# Mutating a minibinder against a pyrin domain-containing protein

The surface covered by this binder was a stretch of short helices and loops on a pyrin domain-containing protein from Labrus bergylta. It offered exposed leucines and a proline, next to a more polar area bearing aspartates. The binder, 74 residues long, met it with two helices and nearby loops.

Target sequence: MAAVKELLLEILHSLNNGELRKFKKFLLSAFQKDSKNIPLLLRHSNDRTAILDVMVQTYGRQSVDETREILKKLHRVDLMQMFSETSSEPKADQRRFTENEQD

Starting binder: SALPLTPALAAMALRAWRRMYRRDGVSFLEFDSILQEALREAQQELEEEGGEDEVTAVARVIRRVYRRRLRAAA

Co-folded model of the target and the binder:
């Protein structure tokens, strides 16, 4: 589980602030669909560590699947390769995150 | 009846959570529960006494609620 949290945190750090805001929006939408309680403080925070902590506590191992679905909606399928390689090389090339997915 | 979570209160609360998370491993969901209880208690205290800054009052009540929960879990 610790390795999964570390991978997901790297993915969240690969998102720019606009993408992160959308990530949180989709995550909270999933909370509503699954009848999960939305933390009051999360509505007021785009903190990556907070988003990760609440996502993992809410979905456990399914956090990987939830993250994958949200990344599809953000058009960040490039980050999905980190999951497919079972996180053996989660940071193979950090340069690929410099503005090539920012519009 | 609880104090609304203003931007100033939210900023203070996030900093408090980060400290409690690092020091004691308090999860964001557990902290959010503590925060909601603290907002209710702080509102009652400010209505009865007044005069104290909201951010200071909630910060103090967060610590009190947390300690109370630790004693109940022992």
């Amino acid at each position: 589980m610790a390795a999964v949290k570390e991978l997901l945190l790297e993915i969240l750090h690969s998102l720019n602030n606009g993408e992160l805001r959308k990530f949180k929006k989709f995550l909270l939408s999933a909370f509503q669909k699954d009848s999960k309680n939305i933390p009051l403080l999360l509505r007021h925070s785009n903190d990556r560590t907070a988003i990760l902590d609440v996502m993992v506590q809410t979905y456990g191992r399914q956090s990987v699947d939830e993250t994958r679905e949200i990344l599809k909606k953000l058009h960040r399928v490039d980050l999905m390769q980190m999951f497919s390689e079972t996180s053996s090389e989660p940071k193979a090339d950090q340069r690929r995150f410099t503005e090539n997915e920012q519009d | 009846s609880a104090l609304p979570l203003t931007p100033a209160l939210a900023a203070m609360a996030l900093r408090a959570w980060r400290r409690m998370y690092r020091r004691d491993g308090v999860s964001f969901l557990e902290f959010d529960s503590i925060l909601q209880e603290a907002l209710r208690e702080a509102q009652q205290e400010l209505e009865e006494e007044g005069g104290e800054d909201e951010v200071t009052a909630v910060a103090r009540v967060i610590r009190r609620v947390y300690r109370r929960r630790l004693r109940a879990a022992a």

All structures and binding effects described here were predicted by computer, not measured in a laboratory. Each mutant was made from the current lead, initially the starting binder, and compared with it.

## Mutant 1: W17Y

Trp17, in the binder's first helix, lay against the target's Thr49, Ala50 and Asp53. With tyrosine there, predicted affinity was lower. The smaller ring only grazed Asp53, and the binder's Arg18 and Phe28 lost their links to target Asp47 and Asp53, respectively. Tryptophan's broad double ring probably suited this patch better.

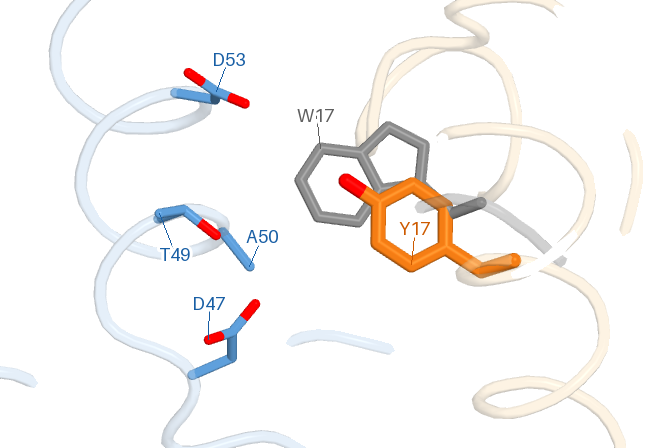
W17Y beside target Asp47, Thr49, Ala50 and Asp53, with the old side chain gray, the new one orange and target residues blue. Dashes in these pictures mark polar contacts in a single prediction; some don't hold up in repeat predictions, and the text doesn't count them.

## Mutant 2: L35D

Leu35, in the binder's second helix, touched the target's Leu41. Aspartate reduced predicted binding sharply, and the complex could not be modelled reliably. A charge held against leucine gives up water without gaining a polar partner, which may explain the loss.

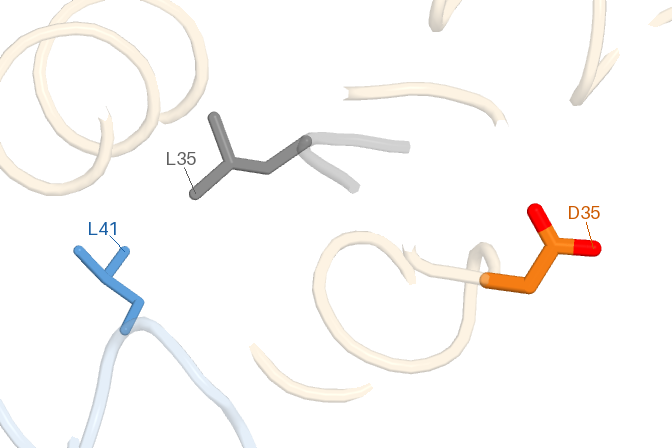
L35D near target Leu41, overlaid on the earlier design's pose.

## Mutant 3: D32Y and L39Y

The binder's Asp32 touched target Pro39 and Leu40 and hydrogen-bonded to the backbone of Leu40 and Leu41. The binder's Leu39 only brushed target Leu40. When both became tyrosine, predicted affinity was much lower, with no dependable binding arrangement. Losing the backbone bonds was a plausible cause, though either ring could also have crowded the interface.

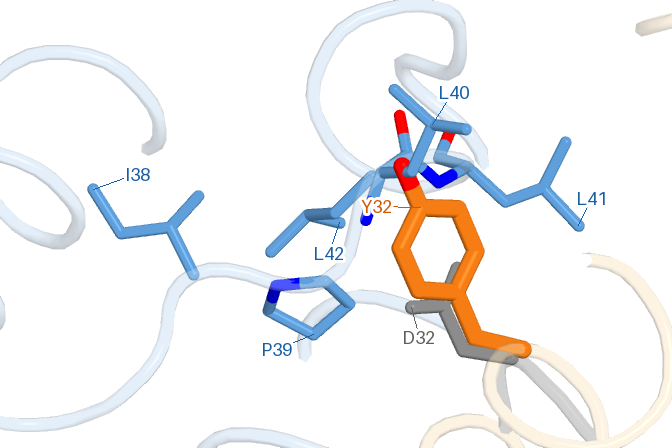
D32Y near target Ile38 through Leu42, overlaid on the earlier design's pose.

## Mutant 4: L5A

From a loop near the binder's N-terminus, Leu5 reached the target's Leu40, Leu41 and His44. Shortening it to alanine greatly reduced predicted binding. Only the His44 contact survived, and the binder's Asp32 lost its contact with Leu40 and its bond to the Leu41 backbone. A larger nonpolar side chain apparently helped seat this whole region.

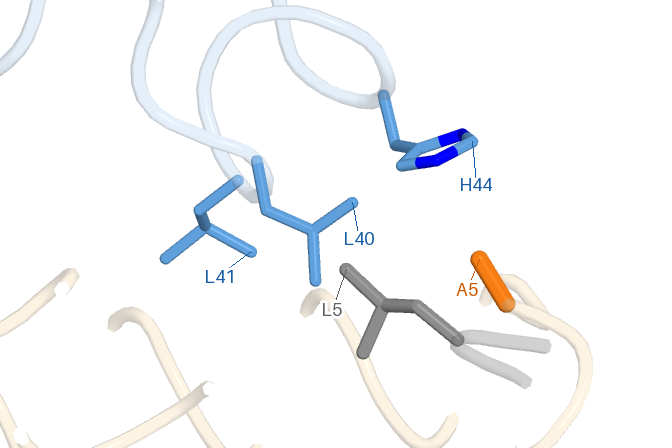
L5A with target Leu40, Leu41 and His44.

## Mutant 5: A13G, F28N and D32Y

The binder's Ala13 touched target Leu41, while Asp32 held the target backbone. Binder Phe28 sat among Pro39, Leu41, Leu42, Ala50 and Asp53, bonding to Asp53 through its own backbone. The triple mutant had far lower predicted affinity and no trustworthy placement. Glycine can loosen a helix, asparagine offers little nonpolar surface, and tyrosine lacks a carboxylate, so any of the three could have contributed.

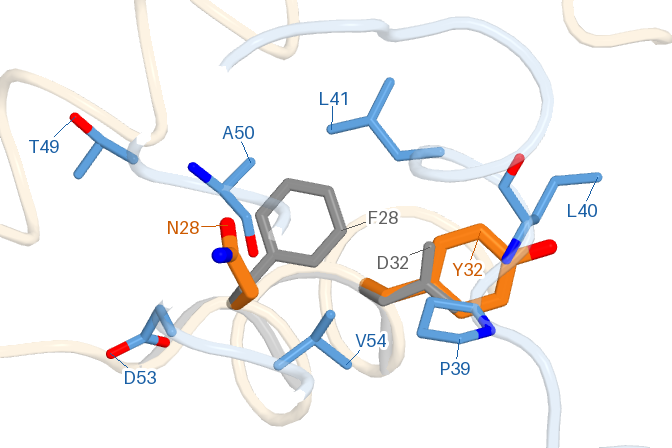
F28N and D32Y overlaid on the earlier design's pose, near target Pro39, Leu40, Leu41, Ala50, Asp53 and Val54.

## Mutant 6: L14Q, L29F and L35F

Three binder leucines changed: Leu14 beside target Asp47, Leu29 against Pro39, Val54 and Gln57, and Leu35 against Leu41. Predicted binding improved, and this mutant became the current lead.

Gln14 hydrogen-bonded to Ser45 and Asp47, Phe29 extended the old leucine's reach to Asn37, and Phe35 stayed on Leu41. These changes seemed to outweigh some losses, including the hydrogen bond from binder Ser27 to target Gln57. This mutant alone could not show which mutation mattered most.

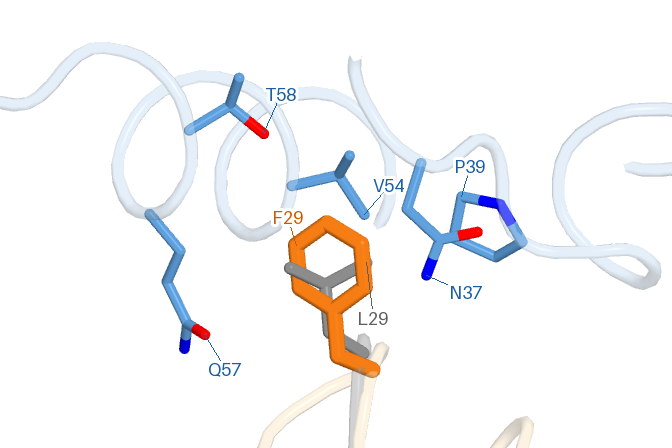
L29F with target Asn37, Pro39, Val54, Gln57 and Thr58.

## Mutant 7: R18Q, F28L and F31W

In the current lead, Arg18 formed a salt bridge with target Asp47, Phe28 nestled among Pro39, Leu41, Leu42, Ala50 and Val54, and Phe31 touched Leu41. Changing all three lowered predicted affinity substantially. Yet Gln18 still hydrogen-bonded to Asp47, and Leu28 and Trp31 kept their predecessors' partners. With gains and losses elsewhere, the contacts did not explain so large a drop.

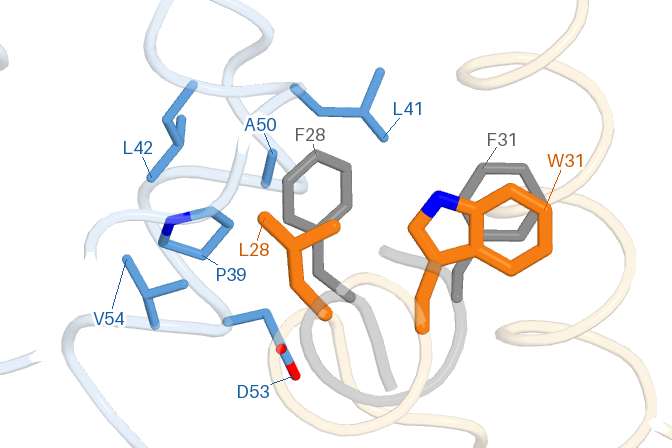
F28L and F31W with target Pro39, Leu41, Leu42, Ala50, Asp53 and Val54.

## Mutant 8: D32I

Here the binder's Asp32, bonded to the backbone of target Leu40 and Leu41, was replaced on its own. Predicted binding was strongly reduced. Isoleucine touched Pro39 and Leu41 but could not make those hydrogen bonds, and the salt bridge to target Asp47 shifted from binder Arg18 to Arg22. Even among leucines, exposed backbone needs a polar partner, and aspartate probably supplied it.

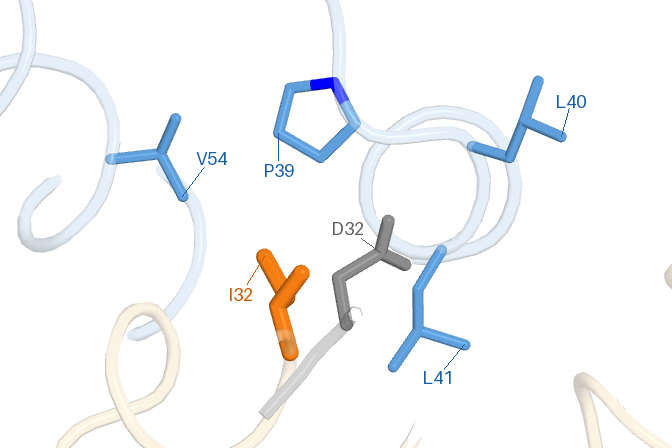
D32I with target Pro39, Leu40, Leu41 and Val54.

## Mutant 9: L5M and D32L

The current lead's Leu5 touched target Leu40 and His44, and its Asp32 bonded to the neighboring target backbone. With methionine and leucine in their places, predicted affinity was far lower and the binding arrangement was uncertain. This matched the other replacements of Asp32, leaving methionine's own effect unknown.

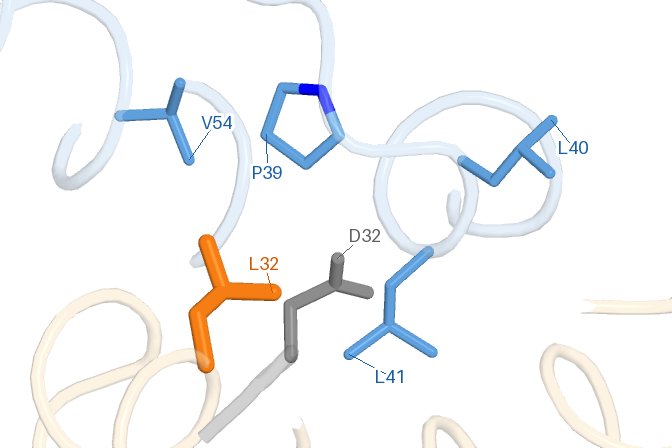
D32L with target Pro39, Leu40, Leu41 and Val54.

## Mutant 10: S27L, F35I and Q36R

Ser27, in a binder loop, skimmed target Asp53 and Gln57, while Phe35 touched Leu41 and Gln36 touched Leu40. Together, the mutations reduced predicted binding. Leu27 remained peripheral, and Arg36 added a hydrogen bond to the backbone of target Ile38, but Ile35 made no lasting contact. Binder Phe28 also lost its backbone bond to Asp53. The added bond apparently could not offset the looser fit.

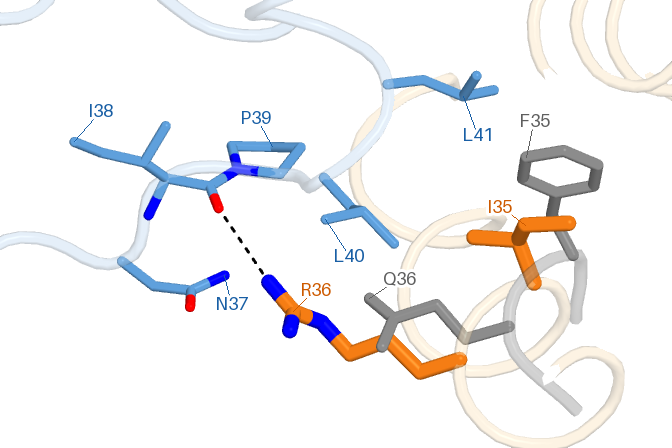
Q36R and F35I with target Asn37 through Leu41.

## Mutant 11: F29L

The binder's Phe29 spanned target Asn37, Pro39, Val54 and Gln57. Restoring the original leucine left predicted affinity much lower. Leu29 reached only Pro39 and Gln57, suggesting that the ring bridged the target's loop and helix more fully. It also suggested that L29F had contributed to the gain in mutant 6.

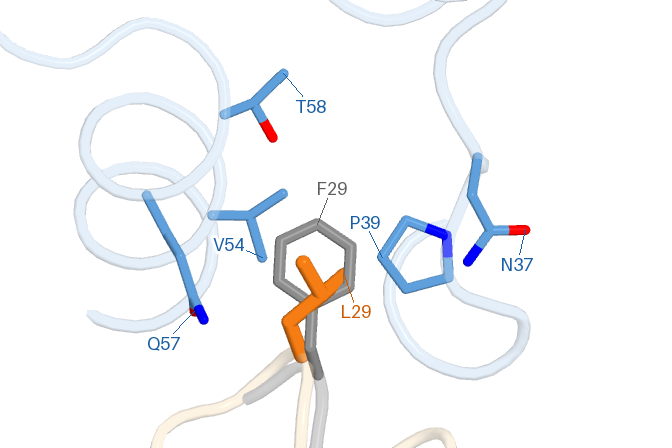
F29L with target Asn37, Pro39, Val54, Gln57 and Thr58.

## Mutant 12: Q14I

Gln14, in the binder's first helix, hydrogen-bonded to target Ser45 and Asp47. With isoleucine, predicted affinity was higher, making this the current lead. Ile14 gave up those bonds but rested against Leu41, Ser45 and Asp47. Exposed hydrogen bonds compete with water, so a branched side chain that reached Leu41 may have been worth more. The original leucine had touched only Asp47, hinting that shape mattered too.

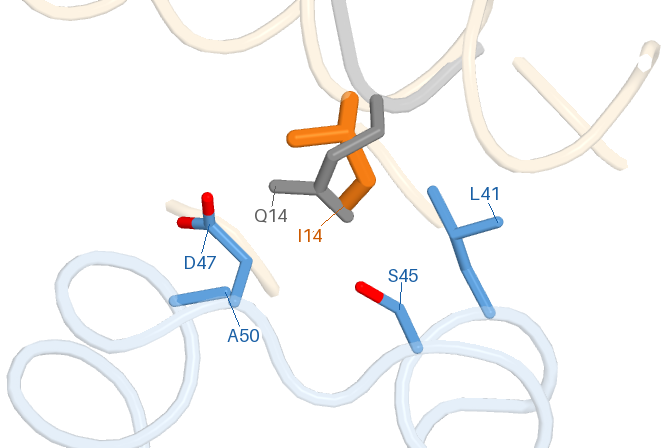
Q14I with target Leu41, Ser45, Asp47 and Ala50.

## Mutant 13: F29Q

The binder's Phe29, still covering target Asn37, Pro39, Val54 and Gln57, was changed to glutamine. Predicted binding was reduced. Gln29 hydrogen-bonded to Gln57 but left the other partners, and binder Ile14 slipped off Leu41. The new bond may have softened the loss of the ring, but neither glutamine nor leucine matched its coverage.

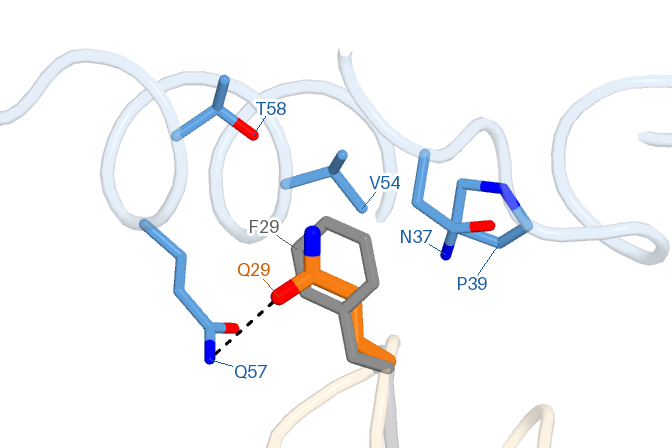
F29Q with target Asn37, Pro39, Val54, Gln57 and Thr58.

## Mutant 14: L5I and R18Y

In the current lead, Leu5 touched target Leu40, Leu41 and His44, and Arg18 paired with Asp47. The double mutant showed improved predicted binding and was carried forward.

Ile5 kept Leu40 and His44, while Tyr18 both lay against and hydrogen-bonded to Asp47 and Thr49. Binder Ala10 also gained contact with His44, and Phe28 with Asp53. Tyrosine's combination of a flat ring and a hydroxyl offered a plausible explanation, although neither mutation was tested alone.

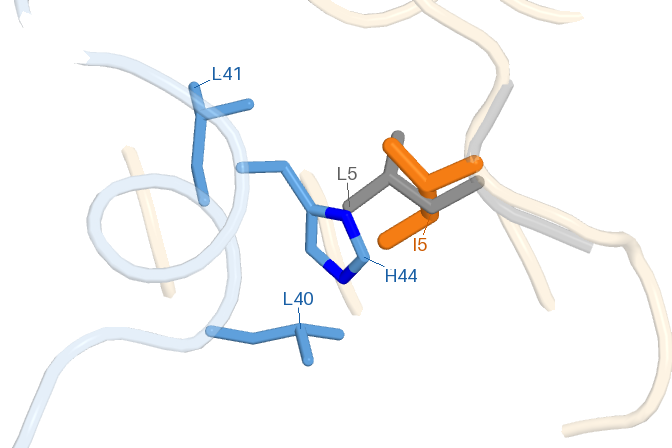
L5I with target Leu40, Leu41 and His44.

## Mutant 15: Y18R, F31K and Q36L

The binder's Tyr18 engaged target Asp47 and Thr49, Phe31 touched Leu41, and Gln36 touched Leu40. Predicted affinity was far lower for this combination, which could not be placed on the target with confidence. Lysine's charge beside Leu41 was one suspect, echoing L35D, but the other mutations could have shared the blame.

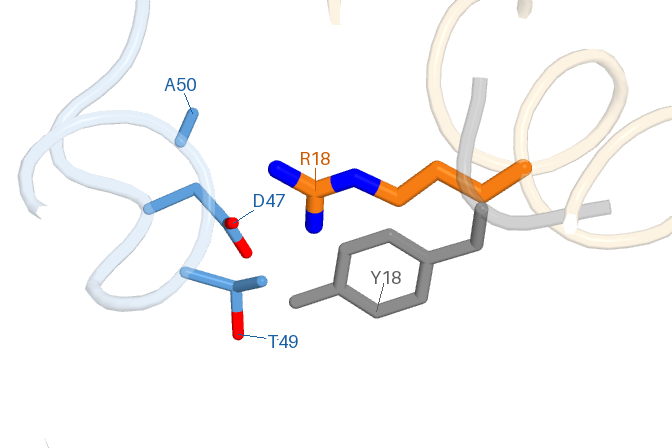
Y18R near target Asp47, Thr49 and Ala50, overlaid on the earlier design's pose.

## Mutant 16: F28T

The binder's Phe28 contacted target Pro39, Leu41, Leu42, Ala50, Asp53 and Val54. Threonine caused a large reduction in predicted binding. It kept the backbone bond to Asp53 and added a side-chain bond, but no longer reached Pro39, Leu41 or Leu42. Binder Asp32 also lost its bond to the Leu41 backbone. A small polar residue probably left this hydrophobic hollow underfilled.

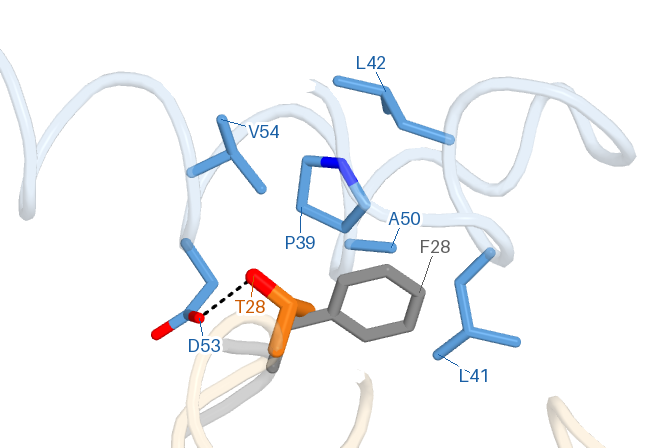
F28T with target Pro39, Leu41, Leu42, Ala50, Asp53 and Val54.

## Mutant 17: A13L, W17Q and Q36M

The binder's Ala13 touched target Leu41, Trp17 covered Thr49, Ala50 and Asp53, and Gln36 touched Leu40. Replacing them gave much lower predicted affinity. Met36 kept Leu40, but Leu13 scarcely met Leu41 and Gln17 had no stable partner. Binder Ile14 left Leu41 and Ser45, and Tyr18 switched its bond from Asp47 to Asp53. Added bulk at 13, the missing ring at 17, or both may have shifted the first helix.

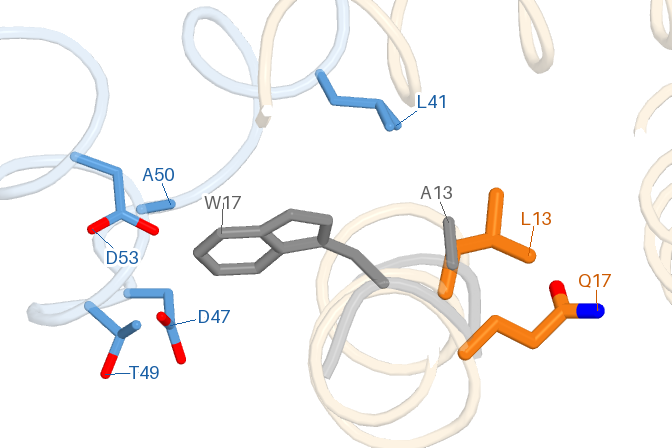
W17Q and A13L with target Leu41, Asp47, Thr49, Ala50 and Asp53.

## Mutant 18: I14R and Y18R

The binder's Ile14 rested on target Leu41, Ser45 and Asp47, and Tyr18 on Asp47 and Thr49. With arginine at both positions, predicted binding was reduced. Each formed a salt bridge with Asp47, but their contacts with Leu41, Ser45 and Thr49 were gone. Concentrating charge on one aspartate seemed a poor trade for broader coverage.

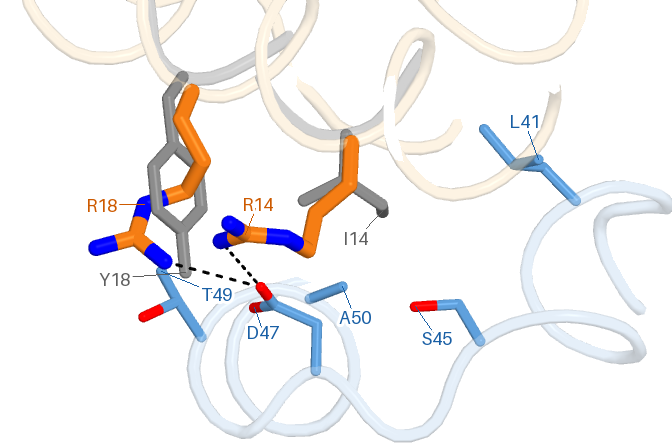
I14R and Y18R with target Leu41, Ser45, Asp47, Thr49 and Ala50.

## The final design

Mutant 14 was the best design overall, carrying L5I, L14I, R18Y, L29F and L35F relative to the start. Its predicted affinity was much higher than the starting binder's, and its interface was modelled with confidence.

Final binder: SALPITPALAAMAIRAWYRMYRRDGVSFFEFDSIFQEALREAQQELEEEGGEDEVTAVARVIRRVYRRRLRAAA

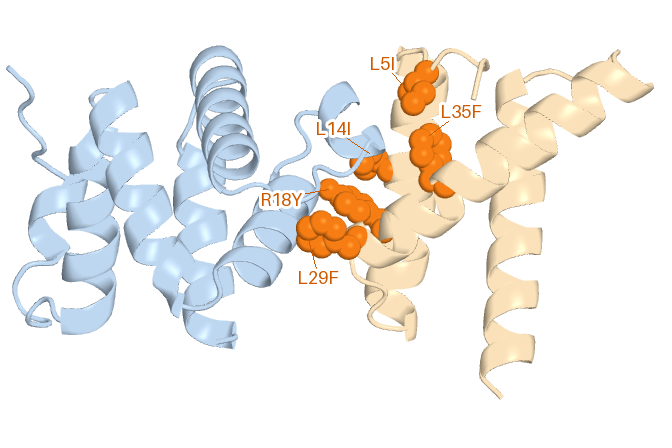
The final complex, with the target pale blue, the binder pale orange and side chains that differ from the start as orange spheres.

## What this target wants from a binder

The predictions favored nonpolar cover over the target's Pro39, Leu40 and Leu41. Phenylalanine at binder position 28 filled the central hollow, and another at 29 stretched toward Val54 and Gln57. Leucine or isoleucine at 5 and isoleucine at 14 extended that cover. Ala13, Phe31 and Phe35 completed the surroundings of Leu41, although these were only tested in combinations.

The main polar preference was aspartate at binder position 32, facing the backbone of target Leu40 and Leu41. Along target Asp47, Thr49, Ala50 and Asp53, the predictions favored tryptophan at 17 and, less certainly, tyrosine at 18.

They argued against replacing Asp32 with a hydrophobic residue, shrinking the side chains at 5, 17, 28 or 29, and placing charge against Leu41. Extra hydrogen bonds or salt bridges did not raise predicted affinity when they cost broad, close contact with the target.